# Side-chain substitutions in a minibinder for the slr0064 THUMP domain

The target is the THUMP domain of the putative RNA methyltransferase slr0064 from Synechocystis sp.

Target sequence: LLYRINLWSRLIYRVLMPMATVKAFNAQDLYRSIKKIDWDEYFSPEQTLQINCTGKNPQLNHSHFTALQVKNAIVDQQRDRYQRRSSVDLEQPDIVINAHIHQNHCQLSLDS

Starting binder sequence: NAIRELKRIAKKYGESGSEKDLQAAVRFFKENLGMGRRLHRAVVSIVLEMDSFERAKRFYRAYEAVRRAQ

Predicted starting complex, target first:
Amino acid sequence: LLYRINLWSRLIYRVLMPMATVKAFNAQDLYRSIKKIDWDEYFSPEQTLQINCTGKNPQLNHSHFTALQVKNAIVDQQRDRYQRRSSVDLEQPDIVINAHIHQNHCQLSLDS
Amino acid sequence: NAIRELKRIAKKYGESGSEKDLQAAVRFFKENLGMGRRLHRAVVSIVLEMDSFERAKRFYRAYEAVRRAQ
Repeated sequence: LLYRINLWSRLIYRVLMPMATVKAFNAQDLYRSIKKIDWDEYFSPEQTLQINCTGKNPQLNHSHFTALQVKNAIVDQQRDRYQRRSSVDLEQPDIVINAHIHQNHCQLSLDS
Repeated sequence: NAIRELKRIAKKYGESGSEKDLQAAVRFFKENLGMGRRLHRAVVSIVLEMDSFERAKRFYRAYEAVRRAQ
């Protein structure tokens, strides 16, 4: 029932699936926090990524560089495990990840 | 096409990190600013694809510098 309700809501709203909230005081802290998540639970290196970053804090005040740090944490985990990584695709991504910076935390969600 | 050429330039720079390869990208930006948002989106995509955080930042900042100097 819930699955069917969510399908109909896609016509009106984007569905964001909350994943985690992690500490993100600065770029290095963000990288470490993201890399601790087991990304294999969500997707594989054969799937393409888009990272959207919103919000900021004093040490993470450039959305493109924040998105880059999130992407590097993910693909470095993949490379460590598989010696290959997801590519970025901003037009037709298989997986969209939203990273919202608020104060000293990063709220992560999957966009379906 | 022009975006394919930018990707070739960017890949070479991403692998080398050299100033010479970055200058090739800067020349491309100067010659192609008229593409507007299409160039911007391509640059963002390229930056997010690069493995080196520092090289990606230099690439993006080089693009910003050219755009703002027009």

Every structure and binding outcome described here is predicted by computation, and none has been measured.

## Round 1: Leu48Ile and Arg61Tyr

The starting binder is the first template, the best design so far, and with Leu48Ile and Arg61Tyr its computed binding goes down. In binder helix 3, Leu48 rests against target Ala67, Leu68 and Val88, whereas isoleucine trades Leu68 for Lys71. In helix 4, Tyr61 meets target Phe65 as arginine does. Neighbouring contacts also shift, with binder Phe53 losing target Gln69, and neither substitution can be blamed alone.

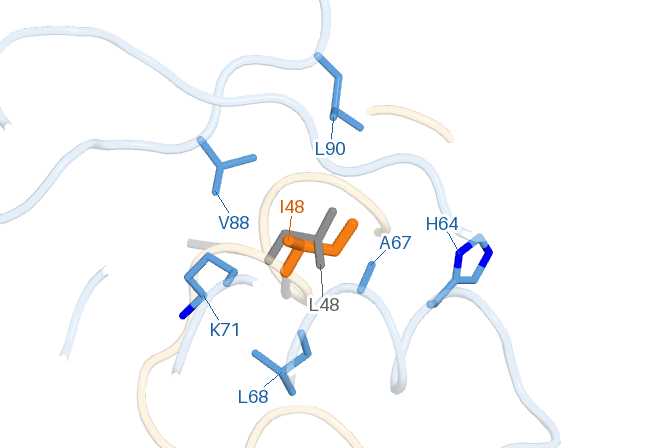
Leu48Ile, with the old side chain in gray, the new one in orange, and target residues including Ala67, Leu68 and Val88 in blue. Only one of the repeated predictions is pictured each time, with dashes for its possible hydrogen bonds; the text follows the consensus of the predictions, so the two can differ.

## Round 2: Ser45Ile and Phe53Val

The variant carrying Ser45Ile and Phe53Val scores below the template. Position 45, in helix 3, touches target Leu90 with either side chain. In helix 4, the Phe53 ring spans target Phe65, Leu68 and Gln69, while the smaller valine reaches only Leu68. The lost packing is the likelier cause, although the two substitutions are not separated.

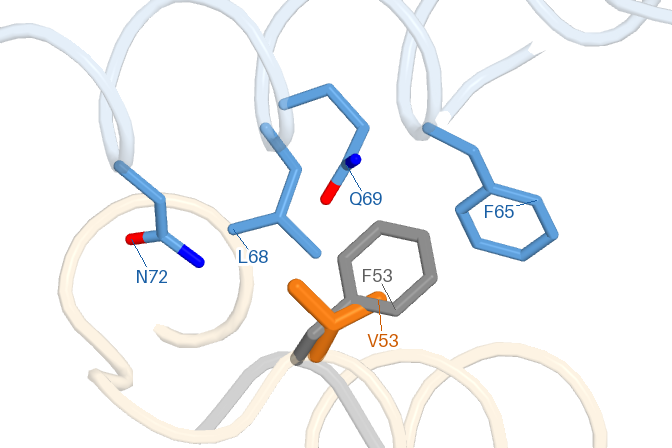
Phe53Val beside target Phe65, Leu68 and Gln69.

## Round 3: Arg41Phe

Arg41Phe leaves computed binding about level. Arg41, in helix 3, only grazes target Leu90, and phenylalanine lies against both Leu90 and Glu91. Extra contact at this edge of the interface appears to be worth little, and the template keeps arginine.

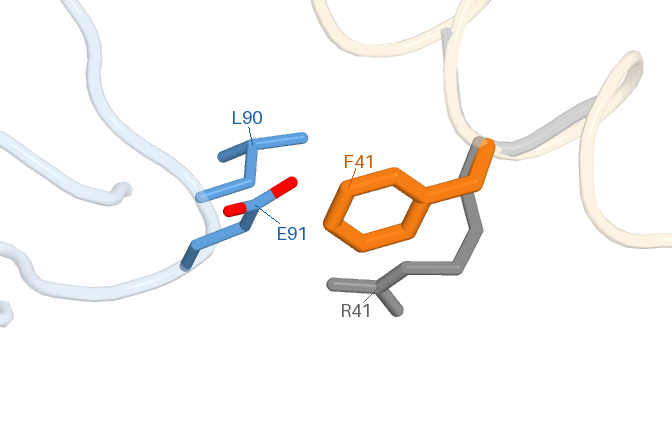
Arg41Phe with target Leu90 and Glu91.

## Round 4: Glu49Leu and Phe53Val

Combining Glu49Leu with Phe53Val gives a design that is inferior by the score. Glu49, in helix 3, forms a salt bridge and a backbone hydrogen bond with target Arg85, touches Ser87 and hydrogen-bonds to the backbone of Val88. Leucine replaces all this with nonpolar contact against Val88. Binder Val53 again reaches only target Leu68, so both substitutions plausibly contribute.

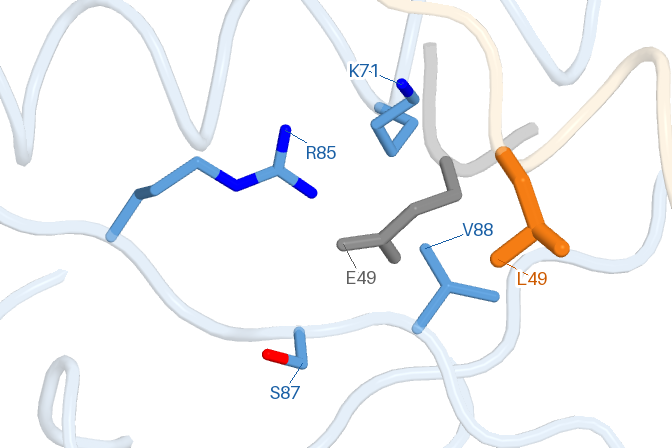
Glu49Leu near target Arg85, Ser87 and Val88.

## Round 5: Ala56Leu

With Ala56Leu, the design is far less likely to bind, by the model. The methyl group of Ala56, in helix 4, sits against target Leu68. The leucine variant cannot be placed reliably on the target, so it offers no contacts to inspect. A reasonable inference is that the helices approach too closely here to admit a large side chain.

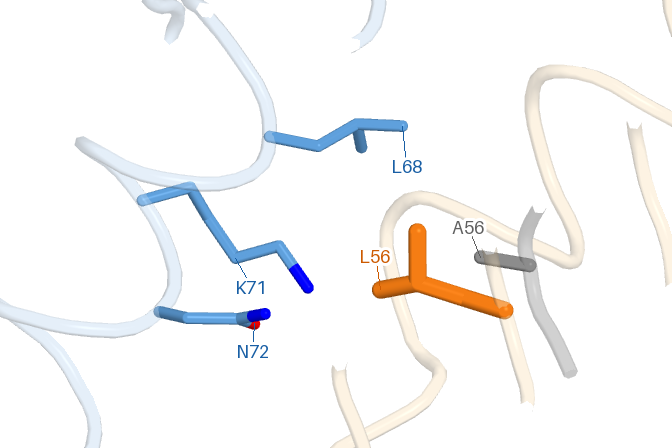
Ala56Leu with target Leu68, Lys71 and Asn72.

## Round 6: Ala56Gly

Ala56Gly scores above the template. Without the methyl group, position 56 hardly reaches target Leu68, but binder Phe53 gains contact with target Ala27, and binder Glu49 with target Val88. Glycine usually costs a helix some stability, yet here the space it frees may let its neighbours settle against the target, a reading that also fits the leucine result. Gly56 is carried forward.

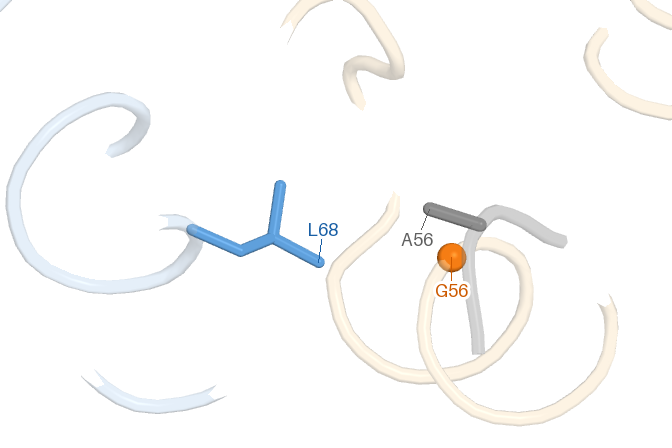
Ala56Gly opposite target Leu68.

## Round 7: Lys57Arg

Lys57Arg sends computed binding down from that of the new template. Both side chains extend from helix 4 to lie against target Phe65, and both are positively charged. The contacts do not explain the difference, and lysine stays.

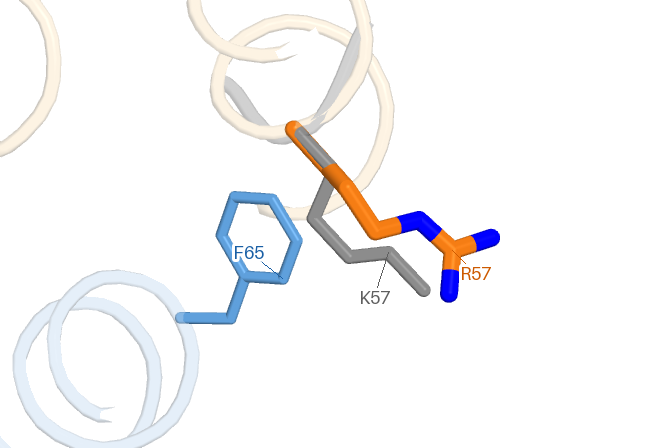
Lys57Arg next to target Phe65.

## Round 8: Val47Glu and Leu48Phe

Together, Val47Glu and Leu48Phe score far below the template. Val47, in helix 3, only brushes target Leu68, while glutamate lies against Leu68 and His64 and hydrogen-bonds to the latter. Phe48 adds contacts with target His64, Lys71 and Arg85, but binder Phe53 loses target Ala27 and Phe65. Partial burial of a charge, displacement by the larger ring, or both may outweigh the added contacts.

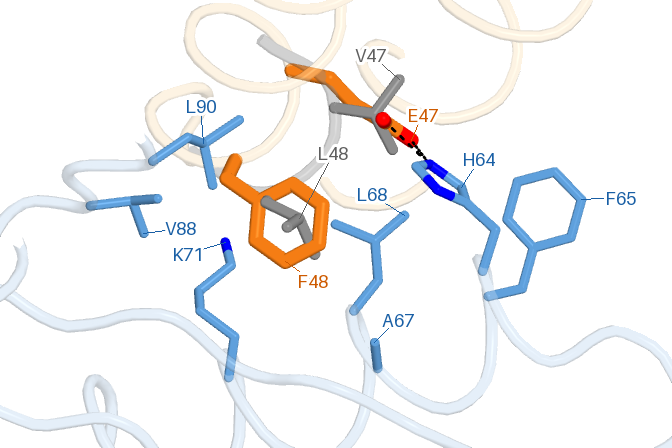
Val47Glu and Leu48Phe among target His64, Ala67, Leu68, Lys71 and Val88.

## Round 9: Asp51Glu

The Asp51Glu variant is markedly inferior by the score. Asp51, in the loop between binder helices 3 and 4, forms salt bridges with target Arg79 and Arg85. Glutamate keeps both and makes a backbone hydrogen bond to target Asn72, but it also brings its negative charge close to target Asp76. Binder Leu48 meanwhile loses target Leu68. Repulsion caused by the longer reach is a plausible explanation.

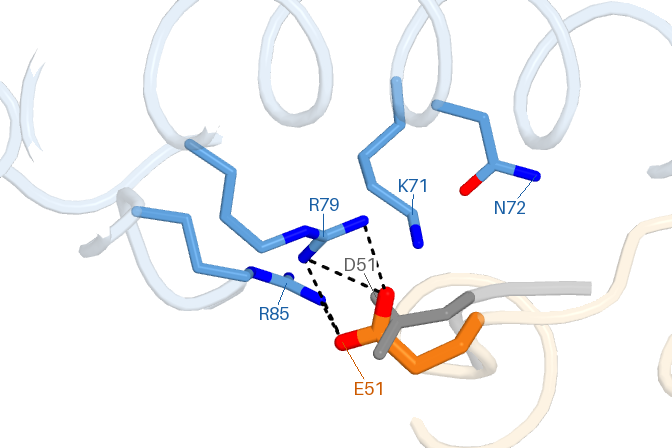
Asp51Glu with target Asn72, Arg79 and Arg85.

## Round 10: Leu48Asp

After Leu48Asp, computed binding goes down sharply. Leucine occupies a nonpolar patch formed by target Ala67, Leu68 and Val88, and the aspartate variant yields no trustworthy model of the complex. A carboxylate here would probably have to shed its water with little compensation.

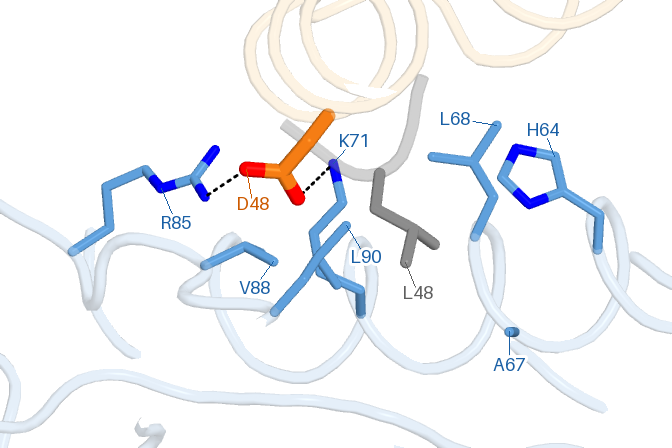
Leu48Asp amid target Ala67, Leu68, Lys71 and Val88.

## Round 11: Glu49Lys and Lys57Tyr

Glu49Lys and Lys57Tyr make the design much less likely to bind, by the model. In the template, Glu49 pairs with target Arg85 and Lys57 leans on target Phe65, but the variant has no dependable predicted placement. Putting a positive charge beside Arg85 is the obvious suspect, though the tyrosine may share the responsibility.

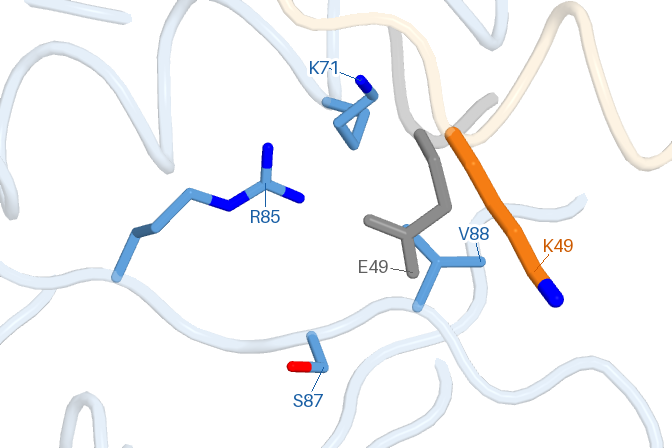
Glu49Lys near target Lys71, Arg85 and Val88.

## Round 12: Leu48Phe and Glu49Asp

The pair Leu48Phe and Glu49Asp is far inferior to the template by the score. Phe48 leaves target Leu68 and reaches Gln50, Ile51, Lys71 and Leu90. Asp49 retains the salt bridge to target Arg85, but lacks the Ser87 contact and the backbone-mediated hydrogen bonds to Arg85 and Val88. The bulky ring may hold its neighbour out of position, although this round cannot separate their effects.

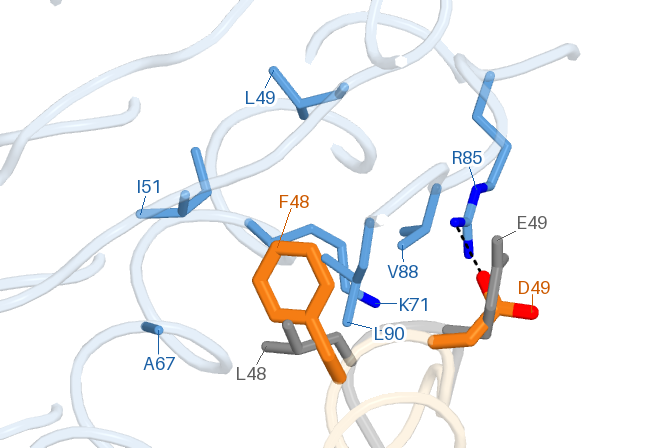
Leu48Phe and Glu49Asp with target Ile51, Lys71, Arg85, Val88 and Leu90.

## Round 13: Val47Met

With Val47Met, computed binding goes up. Valine scarcely meets target Leu68, whereas methionine lies against both Leu68 and His64. Its long, flexible side chain seems to fill a gap without introducing a charge. Met47 joins Gly56 in the template.

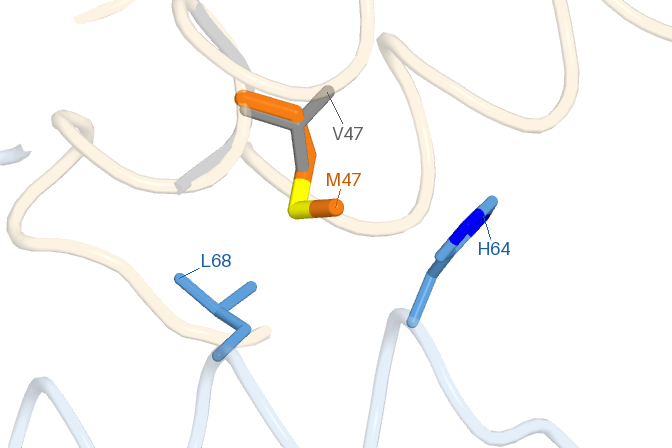
Val47Met beside target His64 and Leu68.

## Round 14: Met47Asp

Met47Asp scores far below the updated template. Aspartate still touches target His64 and Leu68 and adds a hydrogen bond to His64, while binder Asp51 loses a backbone hydrogen bond to target Asn72 that this template has. As with Glu47 in round 8, the new bond may not repay the cost of pressing an acid against a partly nonpolar surface.

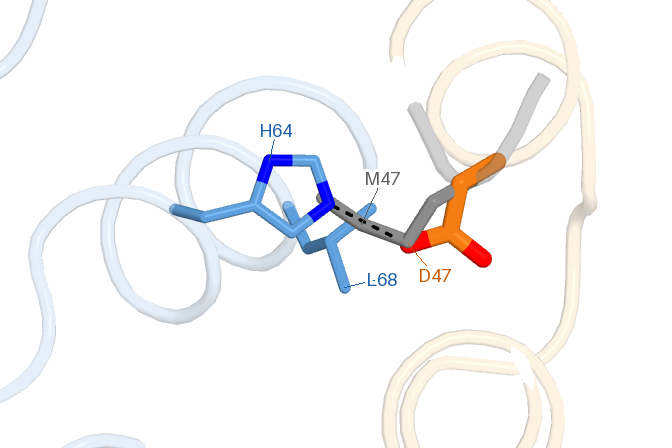
Met47Asp beside target His64 and Leu68.

## Round 15: Asp51His

The substitution Asp51His takes computed binding steeply down. Histidine keeps the backbone hydrogen bond to target Asn72, and it both touches and hydrogen-bonds to Arg79, but the salt bridges to Arg79 and Arg85 are gone. Taken with round 9, this suggests that the binder loop needs a negative charge on a short side chain.

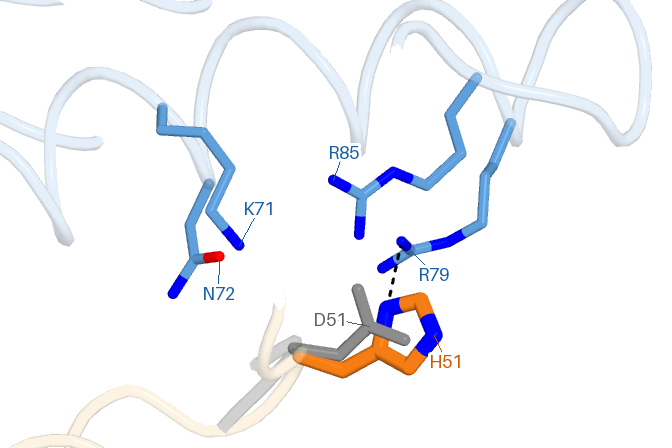
Asp51His with target Asn72, Arg79 and Arg85.

## Round 16: Leu48Val

A binder with Leu48Val is less likely to bind than the template, by the model. Valine keeps target Ala67 and Val88 and the backbone hydrogen bond to Lys71, but its packing shifts from Leu68 to Lys71. Isoleucine shows the same pattern in round 1. Both branch at the beta carbon, a shape that may fit this helical position poorly.

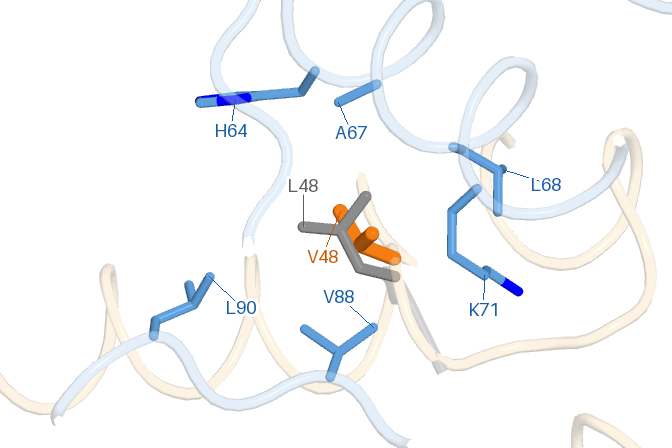
Leu48Val among target Ala67, Leu68, Lys71 and Val88.

## Round 17: Leu48Ser and Glu49Asp

The pair Leu48Ser and Glu49Asp is superior by the score. Serine gives up leucine's packing against target Ala67, Leu68 and Val88, keeping only the backbone hydrogen bond to Lys71. Asp49 loses target Ser87 but preserves the Arg85 salt bridge and the hydrogen bonds to Arg85 and Val88 that it lacks beside Phe48 in round 12.

The contacts alone do not account for the gain. Perhaps two shorter side chains let the end of helix 3 sit more comfortably against the target, but neither is tested alone. Both enter the template.

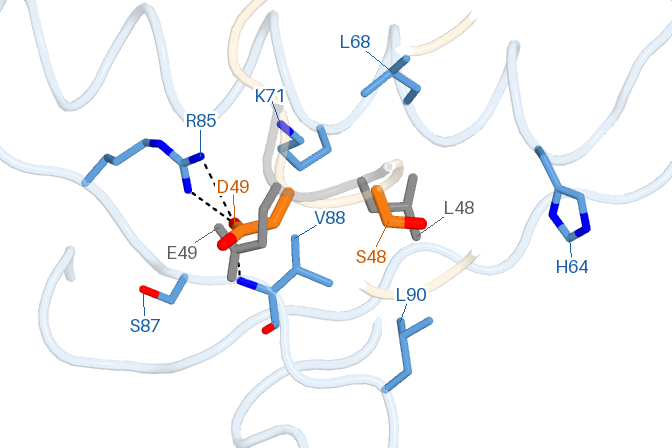
Leu48Ser and Glu49Asp with target Leu68, Lys71, Arg85 and Val88.

## Round 18: Lys57Glu

Lys57Glu scores below the template. Glutamate maintains the contact with target Phe65, but binder Asp51 loses its backbone hydrogen bond to target Asn72, and binder Phe53 parts from target Ala27. These indirect losses may matter. Charge alone cannot explain the preference for lysine, since arginine also scores lower.

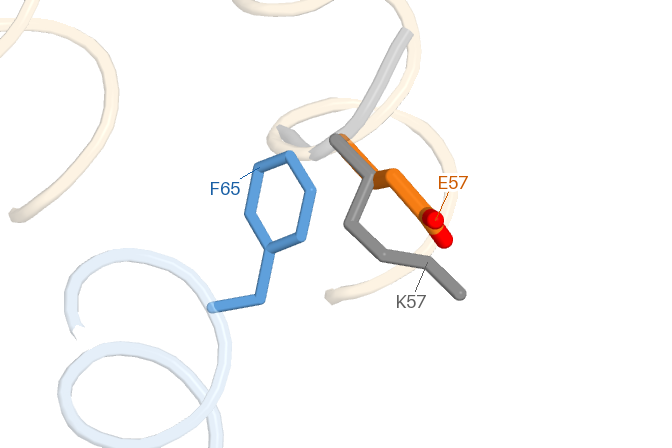
Lys57Glu next to target Phe65.

## The final design and what the target asks of a binder

The best design in the series is that of round 17, which differs from the start by Val47Met, Leu48Ser, Glu49Asp and Ala56Gly. It scores far above the starting binder, and its interface is predicted with confidence.

Final binder sequence: NAIRELKRIAKKYGESGSEKDLQAAVRFFKENLGMGRRLHRAVVSIMSDMDSFERGKRFYRAYEAVRRAQ

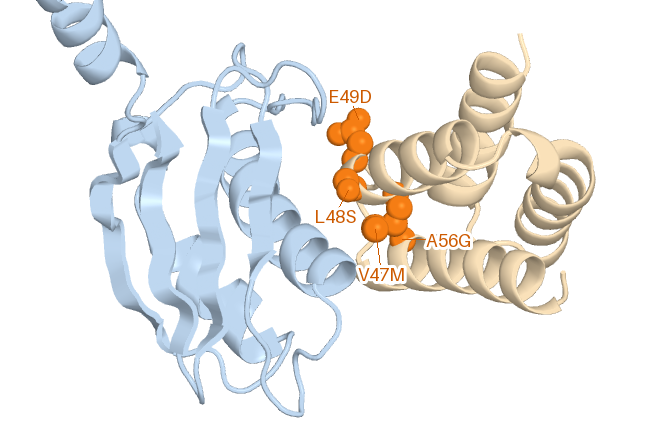
The whole final complex, with the target in pale blue, the binder in pale orange and the side chains that differ from the start as orange spheres.

The predictions favor an acidic turn at the end of binder helix 3, facing the target's arginines. Asp51 bridges target Arg79 and Arg85, and both glutamate and histidine score far lower in its place. Position 49 pairs with target Arg85 and bonds to the backbone of Val88, using glutamate or, alongside Ser48, aspartate. Variants with leucine or lysine there fare worse, though each carries a second substitution.

Against the target helix bearing His64, Phe65 and Leu68, the model favors nonpolar side chains with enough reach. Methionine suits position 47, where acids are best avoided, and both variants that shrink Phe53 to valine score lower. Lysine is preferred to arginine or glutamate at 57. Binder Val44, Tyr60 and Arg61 also cover this surface, although none is varied alone.

Elsewhere the predictions favor leaving room. Position 56 does best as glycine and worst as leucine. Position 48, which like binder Met50 bonds to target Lys71 through the backbone, accepts leucine or, together with Asp49, serine, while designs with an aromatic, acidic or beta-branched residue there score lower. More contact does not by itself raise computed binding to this target, so the size and charge of each side chain should be matched to the surface it faces.